# Reworking a nanobody against translation initiation factor 3

The surface this nanobody covers is the face of a helix and a neighbouring stretch of strand and loop, where lysines sit among hydrophobic side chains. It belongs to a translation initiation factor 3 C-terminal domain-containing protein from Pentapetalae.

Target: MDLKELKMGYNIDVHDYSVRLKAAQKFLKDGDKVKVIVNLKGRENEFRAKAVELLKQFQIDVGELATLEGKNFKDRNMFIVLVPNKILLQKAQDQPKEND

Starting nanobody: QVQLQESGGGLVQAGGSLRLSCAVSGITVSDALMYWYRQAPGKQRELVAIIDTDGSTIYADSAKGRFTISRDNTKNTVYLQMDNLKPEDTAVYYCNAWYSTLDYWGQGTQVTVSS

Predicted starting complex, target first:
Amino acid sequence: MDLKELKMGYNIDVHDYSVRLKAAQKFLKDGDKVKVIVNLKGRENEFRAKAVELLKQFQIDVGELATLEGKNFKDRNMFIVLVPNKILLQKAQDQPKEND
Amino acid sequence: QVQLQESGGGLVQAGGSLRLSCAVSGITVSDALMYWYRQAPGKQRELVAIIDTDGSTIYADSAKGRFTISRDNTKNTVYLQMDNLKPEDTAVYYCNAWYSTLDYWGQGTQVTVSS
């Protein structure tokens, strides 16, 4: 089990967000922890609320693949740490037989 | 069972003030990240304010200097004090709790600011 880091800007566009979400899903399915980071620069207070909302949405979008291990919203290095959900990870690794 | 119930909305003239309340049951407000969101007609829901478990607060730019989030742990209630209200603040205001991995919402309270 490794810790993978994914970095985003507070103003990340939809495509780049999707790329990172897919990467997080793959890392979680591989049994790795994922630290999702938004680093704030310059106008810190202007963007903190956006960063928290982005991290919350990311955890929601990862859904049942992970549980939340930790968070930090108190400084410029804002993050959440996601850990694989062992029950759903086992289901995701097991491919059903094709039946169509 | 977790429940969030907003109150305190209404009609107010520009420049006026309102205090919203969110009464919470089923979880302790100091154990969750508590949020106020708002949604104006035809717009996406937007974050207004956050109070973290340790009492630290974060505000959206639209709220800074005019709105204050707070909580009363003895009443298990979160507040949003809104001062110097503008017509652009007209929206349904929602209380939200992010507790562990679960996301809980209130029903919303309408705030209408007339010019």

Every structure and binding verdict here comes from prediction, not measurement. Numbering runs sequentially along each chain rather than by an antibody scheme. All replacements are in the binder, and each candidate is compared with the parent, the best design so far.

## Asp54→Ser + Ile58→Gly + Tyr59→Phe + Asn96→Phe

Do these replacements strengthen binding?

Result: No, predicted binding gets far weaker. In the parent, Asp54 forms a salt bridge with target Lys74, Ile58 rests against target Arg48 and Ala49, and Asn96 hydrogen-bonds to target Lys56, while Tyr59 is peripheral. Losing three contacts could explain the drop, but the candidate has no reliable pose to inspect.

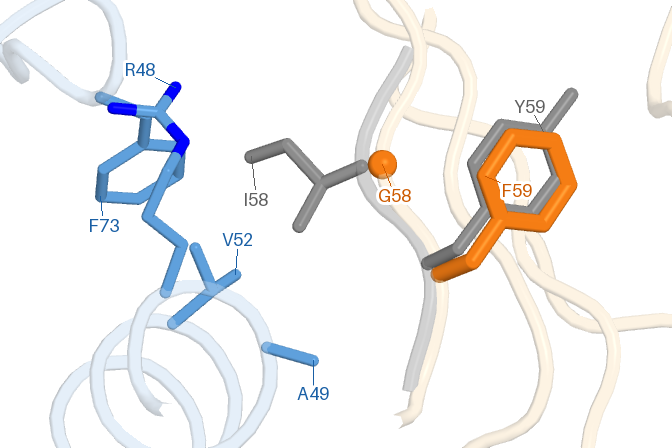
Ile58→Gly + Tyr59→Phe on the parent's pose near target Arg48, Ala49, Val52 and Phe73, with old side chains gray, new ones orange and target residues blue. Here and below, any dashes link polar atoms that lie close in one sampled model; the text follows the consensus of the predictions, so the two can differ.

## Leu33→Phe + Asn96→Asp

Would this pair make a stronger or weaker binder?

Result: Weaker, by prediction, with an uncertain pose. Leu33 in CDR1 lies against target Lys71 and Phe73, where a ring may be too bulky. Asp96 might seem suited to target Lys56, but its effect cannot be separated from the ring's.

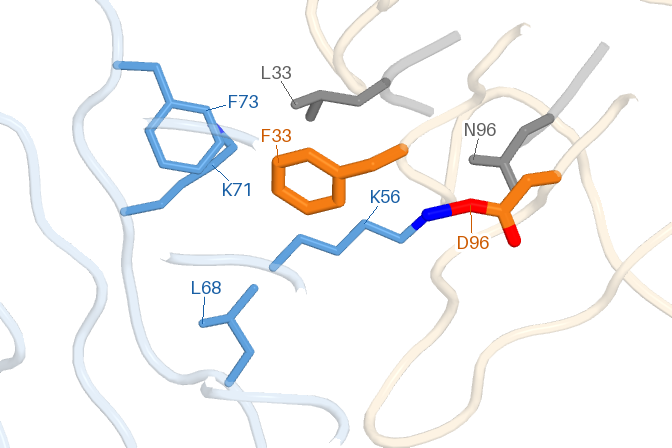
Leu33→Phe + Asn96→Asp near target Lys56, Leu68, Lys71 and Phe73.

## Asp103→Val

Is Asp103→Val a gain or a loss?

Result: Seemingly a wash in the model, so the parent stays. This CDR3 position gives up a salt bridge to target Lys56 but packs against that lysine and target Ile60. Hydrophobic contact may offset the lost charge pairing.

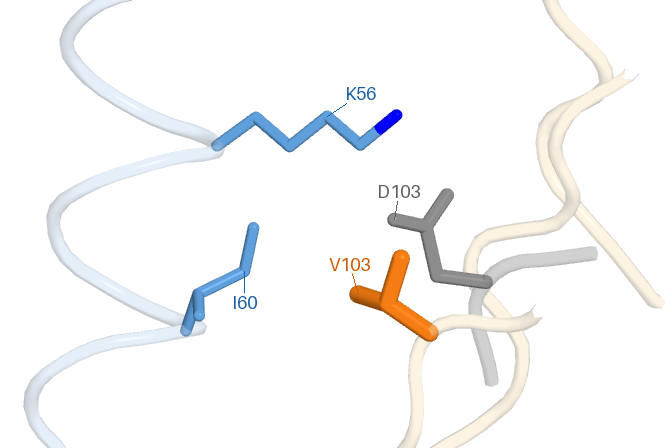
Asp103→Val beside target Lys56 and Ile60.

## Leu33→Ile + Asp103→Gln

Would binding suffer with these two?

Result: No, it is predicted to improve, making this the parent. Ile33 keeps leucine's partners. Gln103 trades the salt bridge for a hydrogen bond and packing with target Lys56, still touching target Ile60. Binder Thr53 and the Thr101 backbone gain hydrogen bonds to target Lys71 and Gln59, respectively, and a like-charge encounter between binder Asp61 and target Glu46 disappears. Either replacement could be responsible.

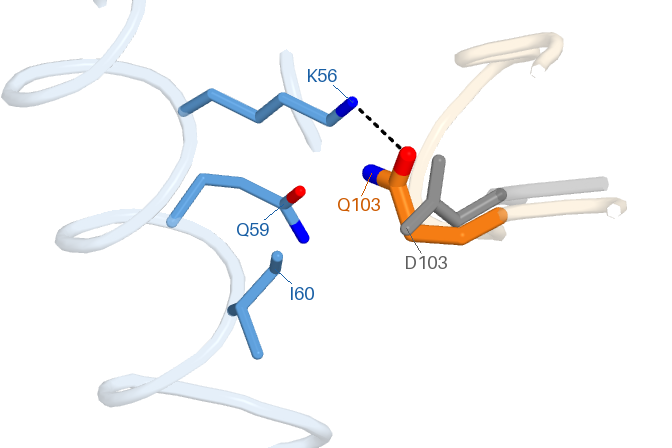
Asp103→Gln with target Lys56, Gln59 and Ile60.

## Tyr35→Thr + Ile50→Val + Asn96→Pro + Thr101→Val

Does this set tighten binding?

Result: No, computed binding is much weaker, and no dependable pose emerges. Tyr35 and Ile50 both cover target Val52 in the parent, so shrinking them may leave a gap. Proline cannot supply Asn96's hydrogen bond to target Lys56, and valine removes a hydroxyl near target Gln59 and Thr67.

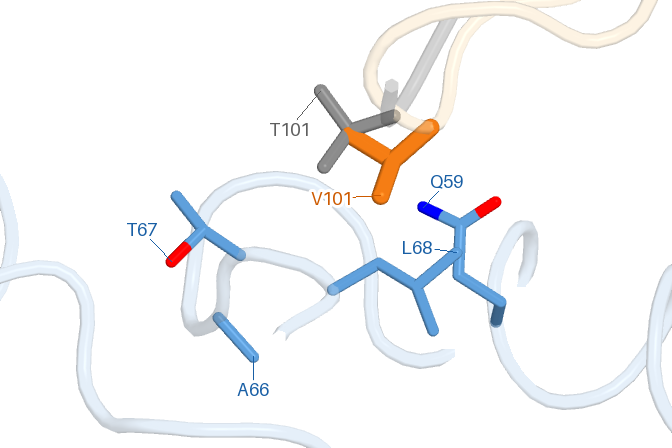
Thr101→Val on the parent's pose near target Gln59, Ala66, Thr67 and Leu68.

## Thr28→Ala + Ser100→Asn

Would you call this candidate stronger or weaker?

Result: Stronger in the prediction, and both replacements carry forward. Ser100 in CDR3 only grazes target Leu68, whereas the longer asparagine hydrogen-bonds to its backbone. Position 28 makes no lasting contact either way, so that bond is the likelier cause, though untested alone. Binder Asp61 also returns to the vicinity of target Glu46.

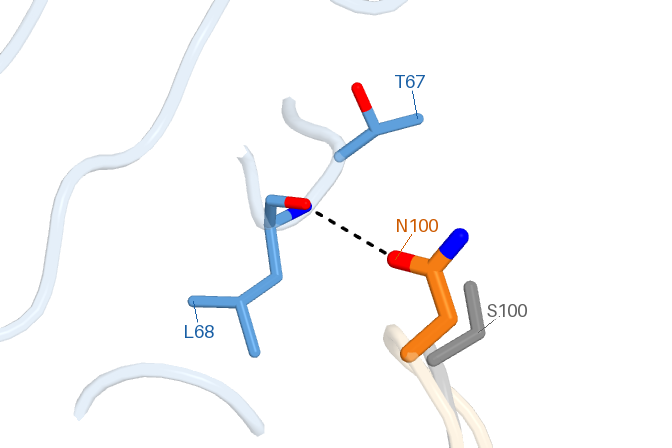
Ser100→Asn beside target Thr67 and Leu68.

## Trp98→Leu

Does Trp98→Leu count as a gain or a loss?

Result: A predicted gain, and the new parent. The CDR3 tryptophan touches target Lys56, Gln59, Leu68 and Phe73 and hydrogen-bonds to Gln59. Leucine gives up that bond and fits against target Lys56, Gln59 and Ile60. Binder Asn100 gains a backbone hydrogen bond to target Gln59, and binder Asp52 reaches target Phe73, suggesting that less bulk lets other residues settle in.

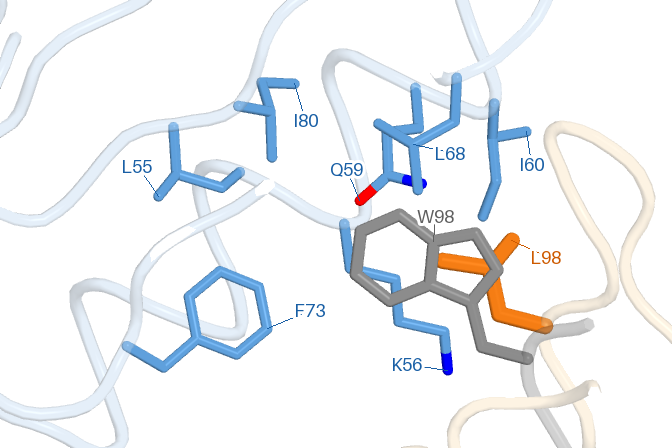
Trp98→Leu among target Leu55, Lys56, Gln59, Ile60, Leu68, Phe73 and Ile80.

## Asp52→Pro

Would Asp52→Pro hurt binding?

Result: Yes, predicted binding suffers badly, and the pose becomes unreliable. Asp52 in CDR2 forms a salt bridge with target Lys71 and touches target Phe73. Proline removes the charge and may also distort the loop.

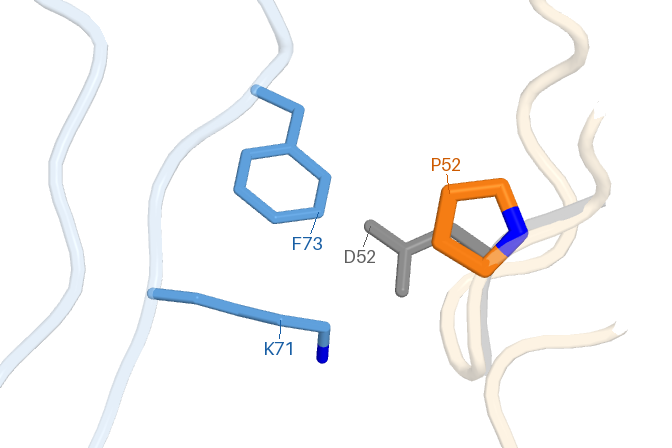
Asp52→Pro on the parent's pose beside target Lys71 and Phe73.

## Ile33→Val + Ser56→Leu + Ile58→Met + Gln103→Glu

Do these four strengthen binding?

Result: Yes, modelled binding strengthens, and all four pass to the new parent. In CDR2, Leu56 packs against target Phe73 and Lys74, where serine only brushed the lysine. Met58 adds target Val52 to isoleucine's contacts. Glu103 restores a salt bridge to target Lys56, and binder Asp54 switches its own from target Lys74 to Lys71. Val33 loosens its hold on target Lys71 and Phe73. Broader packing and charge pairing plausibly share the credit.

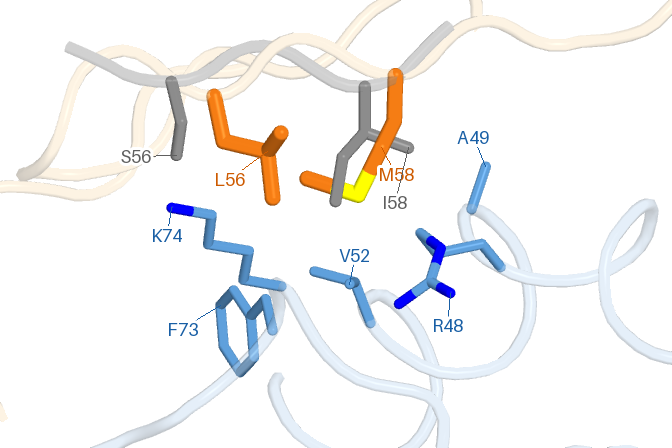
Ile58→Met + Ser56→Leu with target Arg48, Ala49, Val52, Phe73 and Lys74.

## Tyr35→Ser + Tyr59→Leu

Is the binder stronger or weaker with this pair?

Result: Weaker, the model says. Ser35 hydrogen-bonds to target Lys56 where tyrosine packed against it, but binder Glu103 loses its salt bridge to that lysine. Position 59 stays marginal, so the missing ring at 35 is the likelier cause.

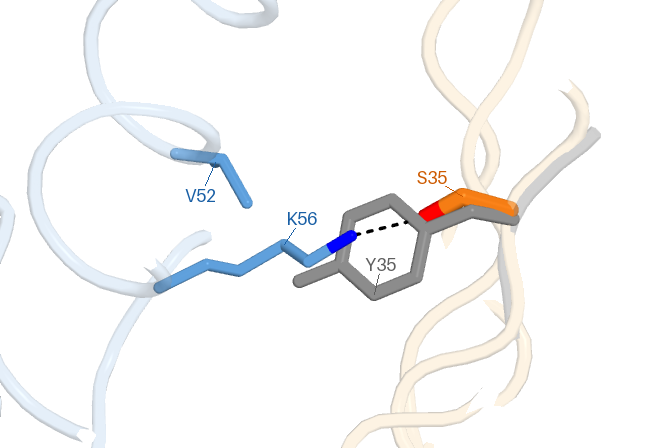
Tyr35→Ser beside target Val52 and Lys56.

## Val33→Thr + Leu56→Ile + Asn96→Ala + Glu103→Leu

Is this combination a gain or a loss?

Result: A large predicted loss, without a trustworthy pose. The changes at 33 and 56 alter side chains facing target Phe73, while the others strip two polar partners from target Lys56. Valine was tolerated at 103, so losing that charge alone may not explain it.

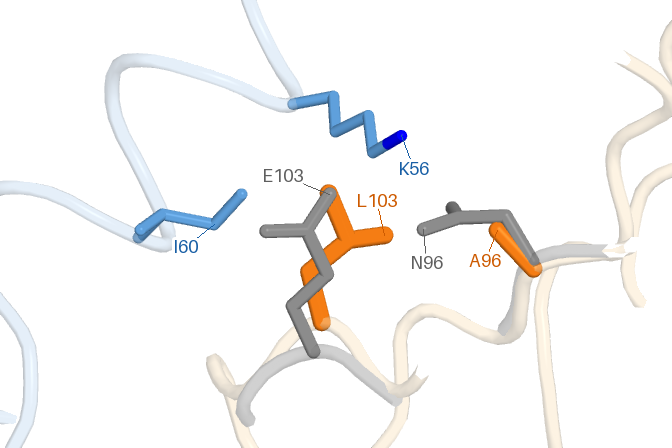
Glu103→Leu + Asn96→Ala on the parent's pose near target Lys56 and Ile60.

## Asp52→Gln + Asn100→Thr

Would binding suffer here?

Result: Yes, it is predicted to fall sharply. Gln52 offers target Lys71 a hydrogen bond in place of a salt bridge, and binder Asp54 loses its bridge too. Thr100 keeps asparagine's hydrogen bonds but not its packing against target Thr67 and Leu68. Preserving hydrogen bonds is apparently not enough.

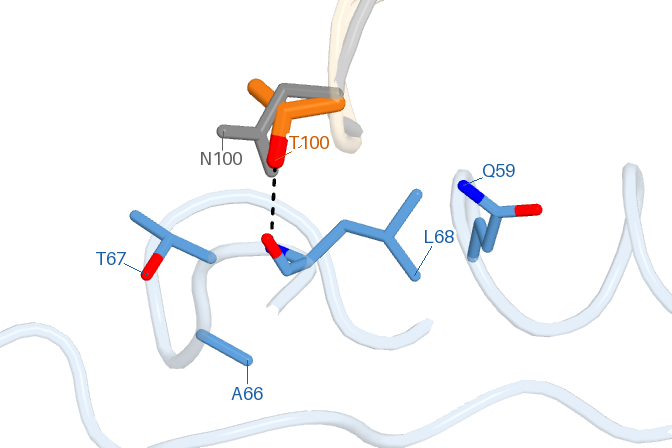
Asn100→Thr with target Gln59, Ala66, Thr67 and Leu68.

## Tyr59→Ser + Glu103→Lys

Does this pair improve binding?

Result: No, computed binding is far weaker, with no convincing pose. Lys103 puts a positive charge where glutamate paired with target Lys56, so repulsion is plausible. Tyr59 only skims target Ala49, but its replacement may contribute.

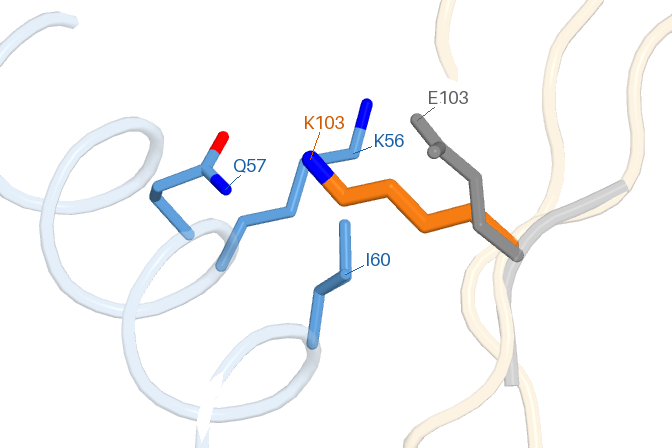
Glu103→Lys on the parent's pose near target Lys56, Gln57 and Ile60.

## Leu98→Val

Would Leu98→Val give a stronger or weaker binder?

Result: Neither; predicted binding is comparable, and the parent stays. Valine keeps target Lys56 but loses Gln59 and Ile60. Closer packing of binder Val33 against target Lys71 and Phe73 may compensate.

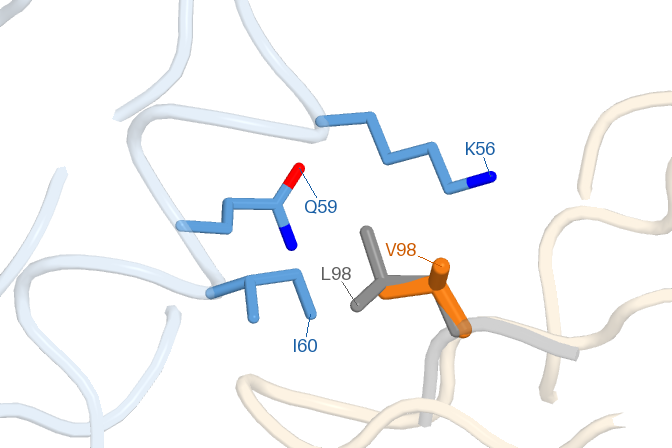
Leu98→Val beside target Lys56, Gln59 and Ile60.

## Leu98→Met

Is Leu98→Met a gain or a loss?

Result: Seemingly neither in the model, so leucine remains. Methionine reaches the same three target residues, as suits a flexible hydrophobic side chain of similar size.

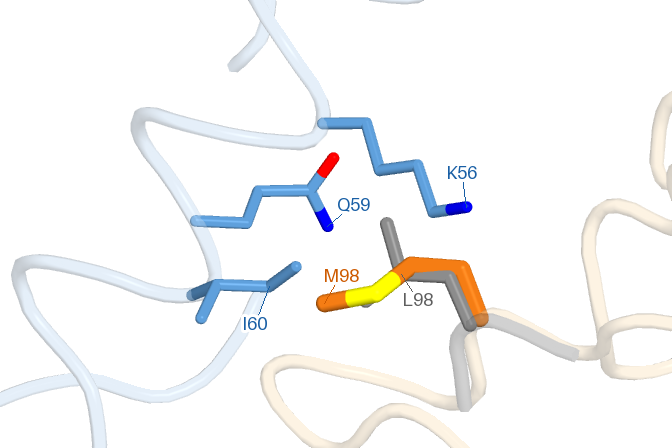
Leu98→Met beside target Lys56, Gln59 and Ile60.

## Val33→Arg + Tyr35→Gly

Would these replacements harm binding?

Result: Yes, predicted binding drops steeply, and the pose is uncertain. Arginine brings bulk and positive charge near target Lys71, while glycine removes the ring covering target Lys56. Either could be disruptive.

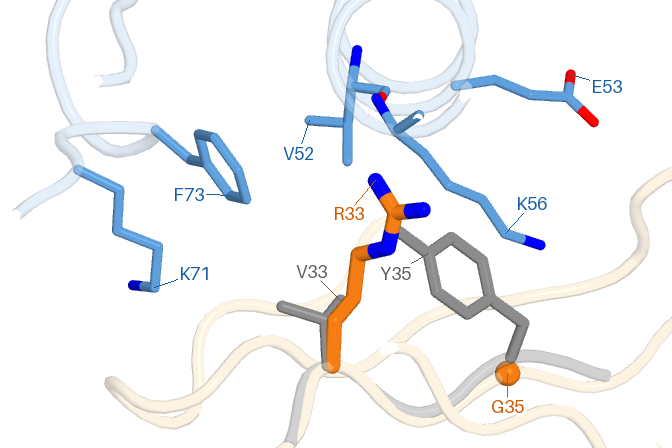
Val33→Arg + Tyr35→Gly on the parent's pose near target Val52, Glu53, Lys56, Lys71 and Phe73.

## What this target wants

The best design is the candidate made by Ile33→Val + Ser56→Leu + Ile58→Met + Gln103→Glu, which also inherits Ala28, Leu98 and Asn100. It is predicted to bind far better than the start, with a confidently modelled interface.

Final nanobody: QVQLQESGGGLVQAGGSLRLSCAVSGIAVSDAVMYWYRQAPGKQRELVAIIDTDGLTMYADSAKGRFTISRDNTKNTVYLQMDNLKPEDTAVYYCNALYNTLEYWGQGTQVTVSS

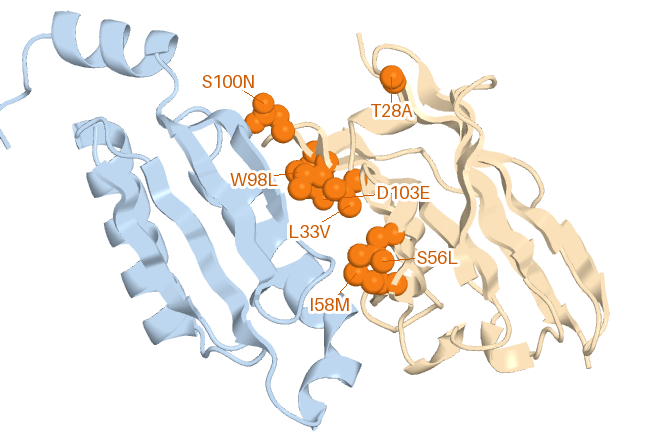
The final complex, with the target pale blue, the binder pale orange and side chains that differ from the start as orange spheres.

The predictions favor surrounding two target lysines. Target Lys56 takes packing from binder Tyr35, hydrogen bonds from Tyr37 and Asn96, and a salt bridge from Glu103, although neutral residues can serve at 103. Target Lys71 pairs with binder Asp52 and Asp54 and hydrogen-bonds to Thr53.

Around these, the models favor hydrophobic side chains at binder positions 50 and 58 over target Ala49 and Val52, and at 56 against target Phe73. Binder position 98 prefers leucine to tryptophan, with valine and methionine about as good as leucine. Asparagine at 100 offers both packing and a hydrogen bond to the backbone of target Leu68.

The predictions disfavor proline at binder position 52. With less certainty, since these changes came in groups, they also argue against removing that position's charge, shrinking Tyr35, replacing Asn96, putting bulk at 33, or facing the target's lysines with positive charges.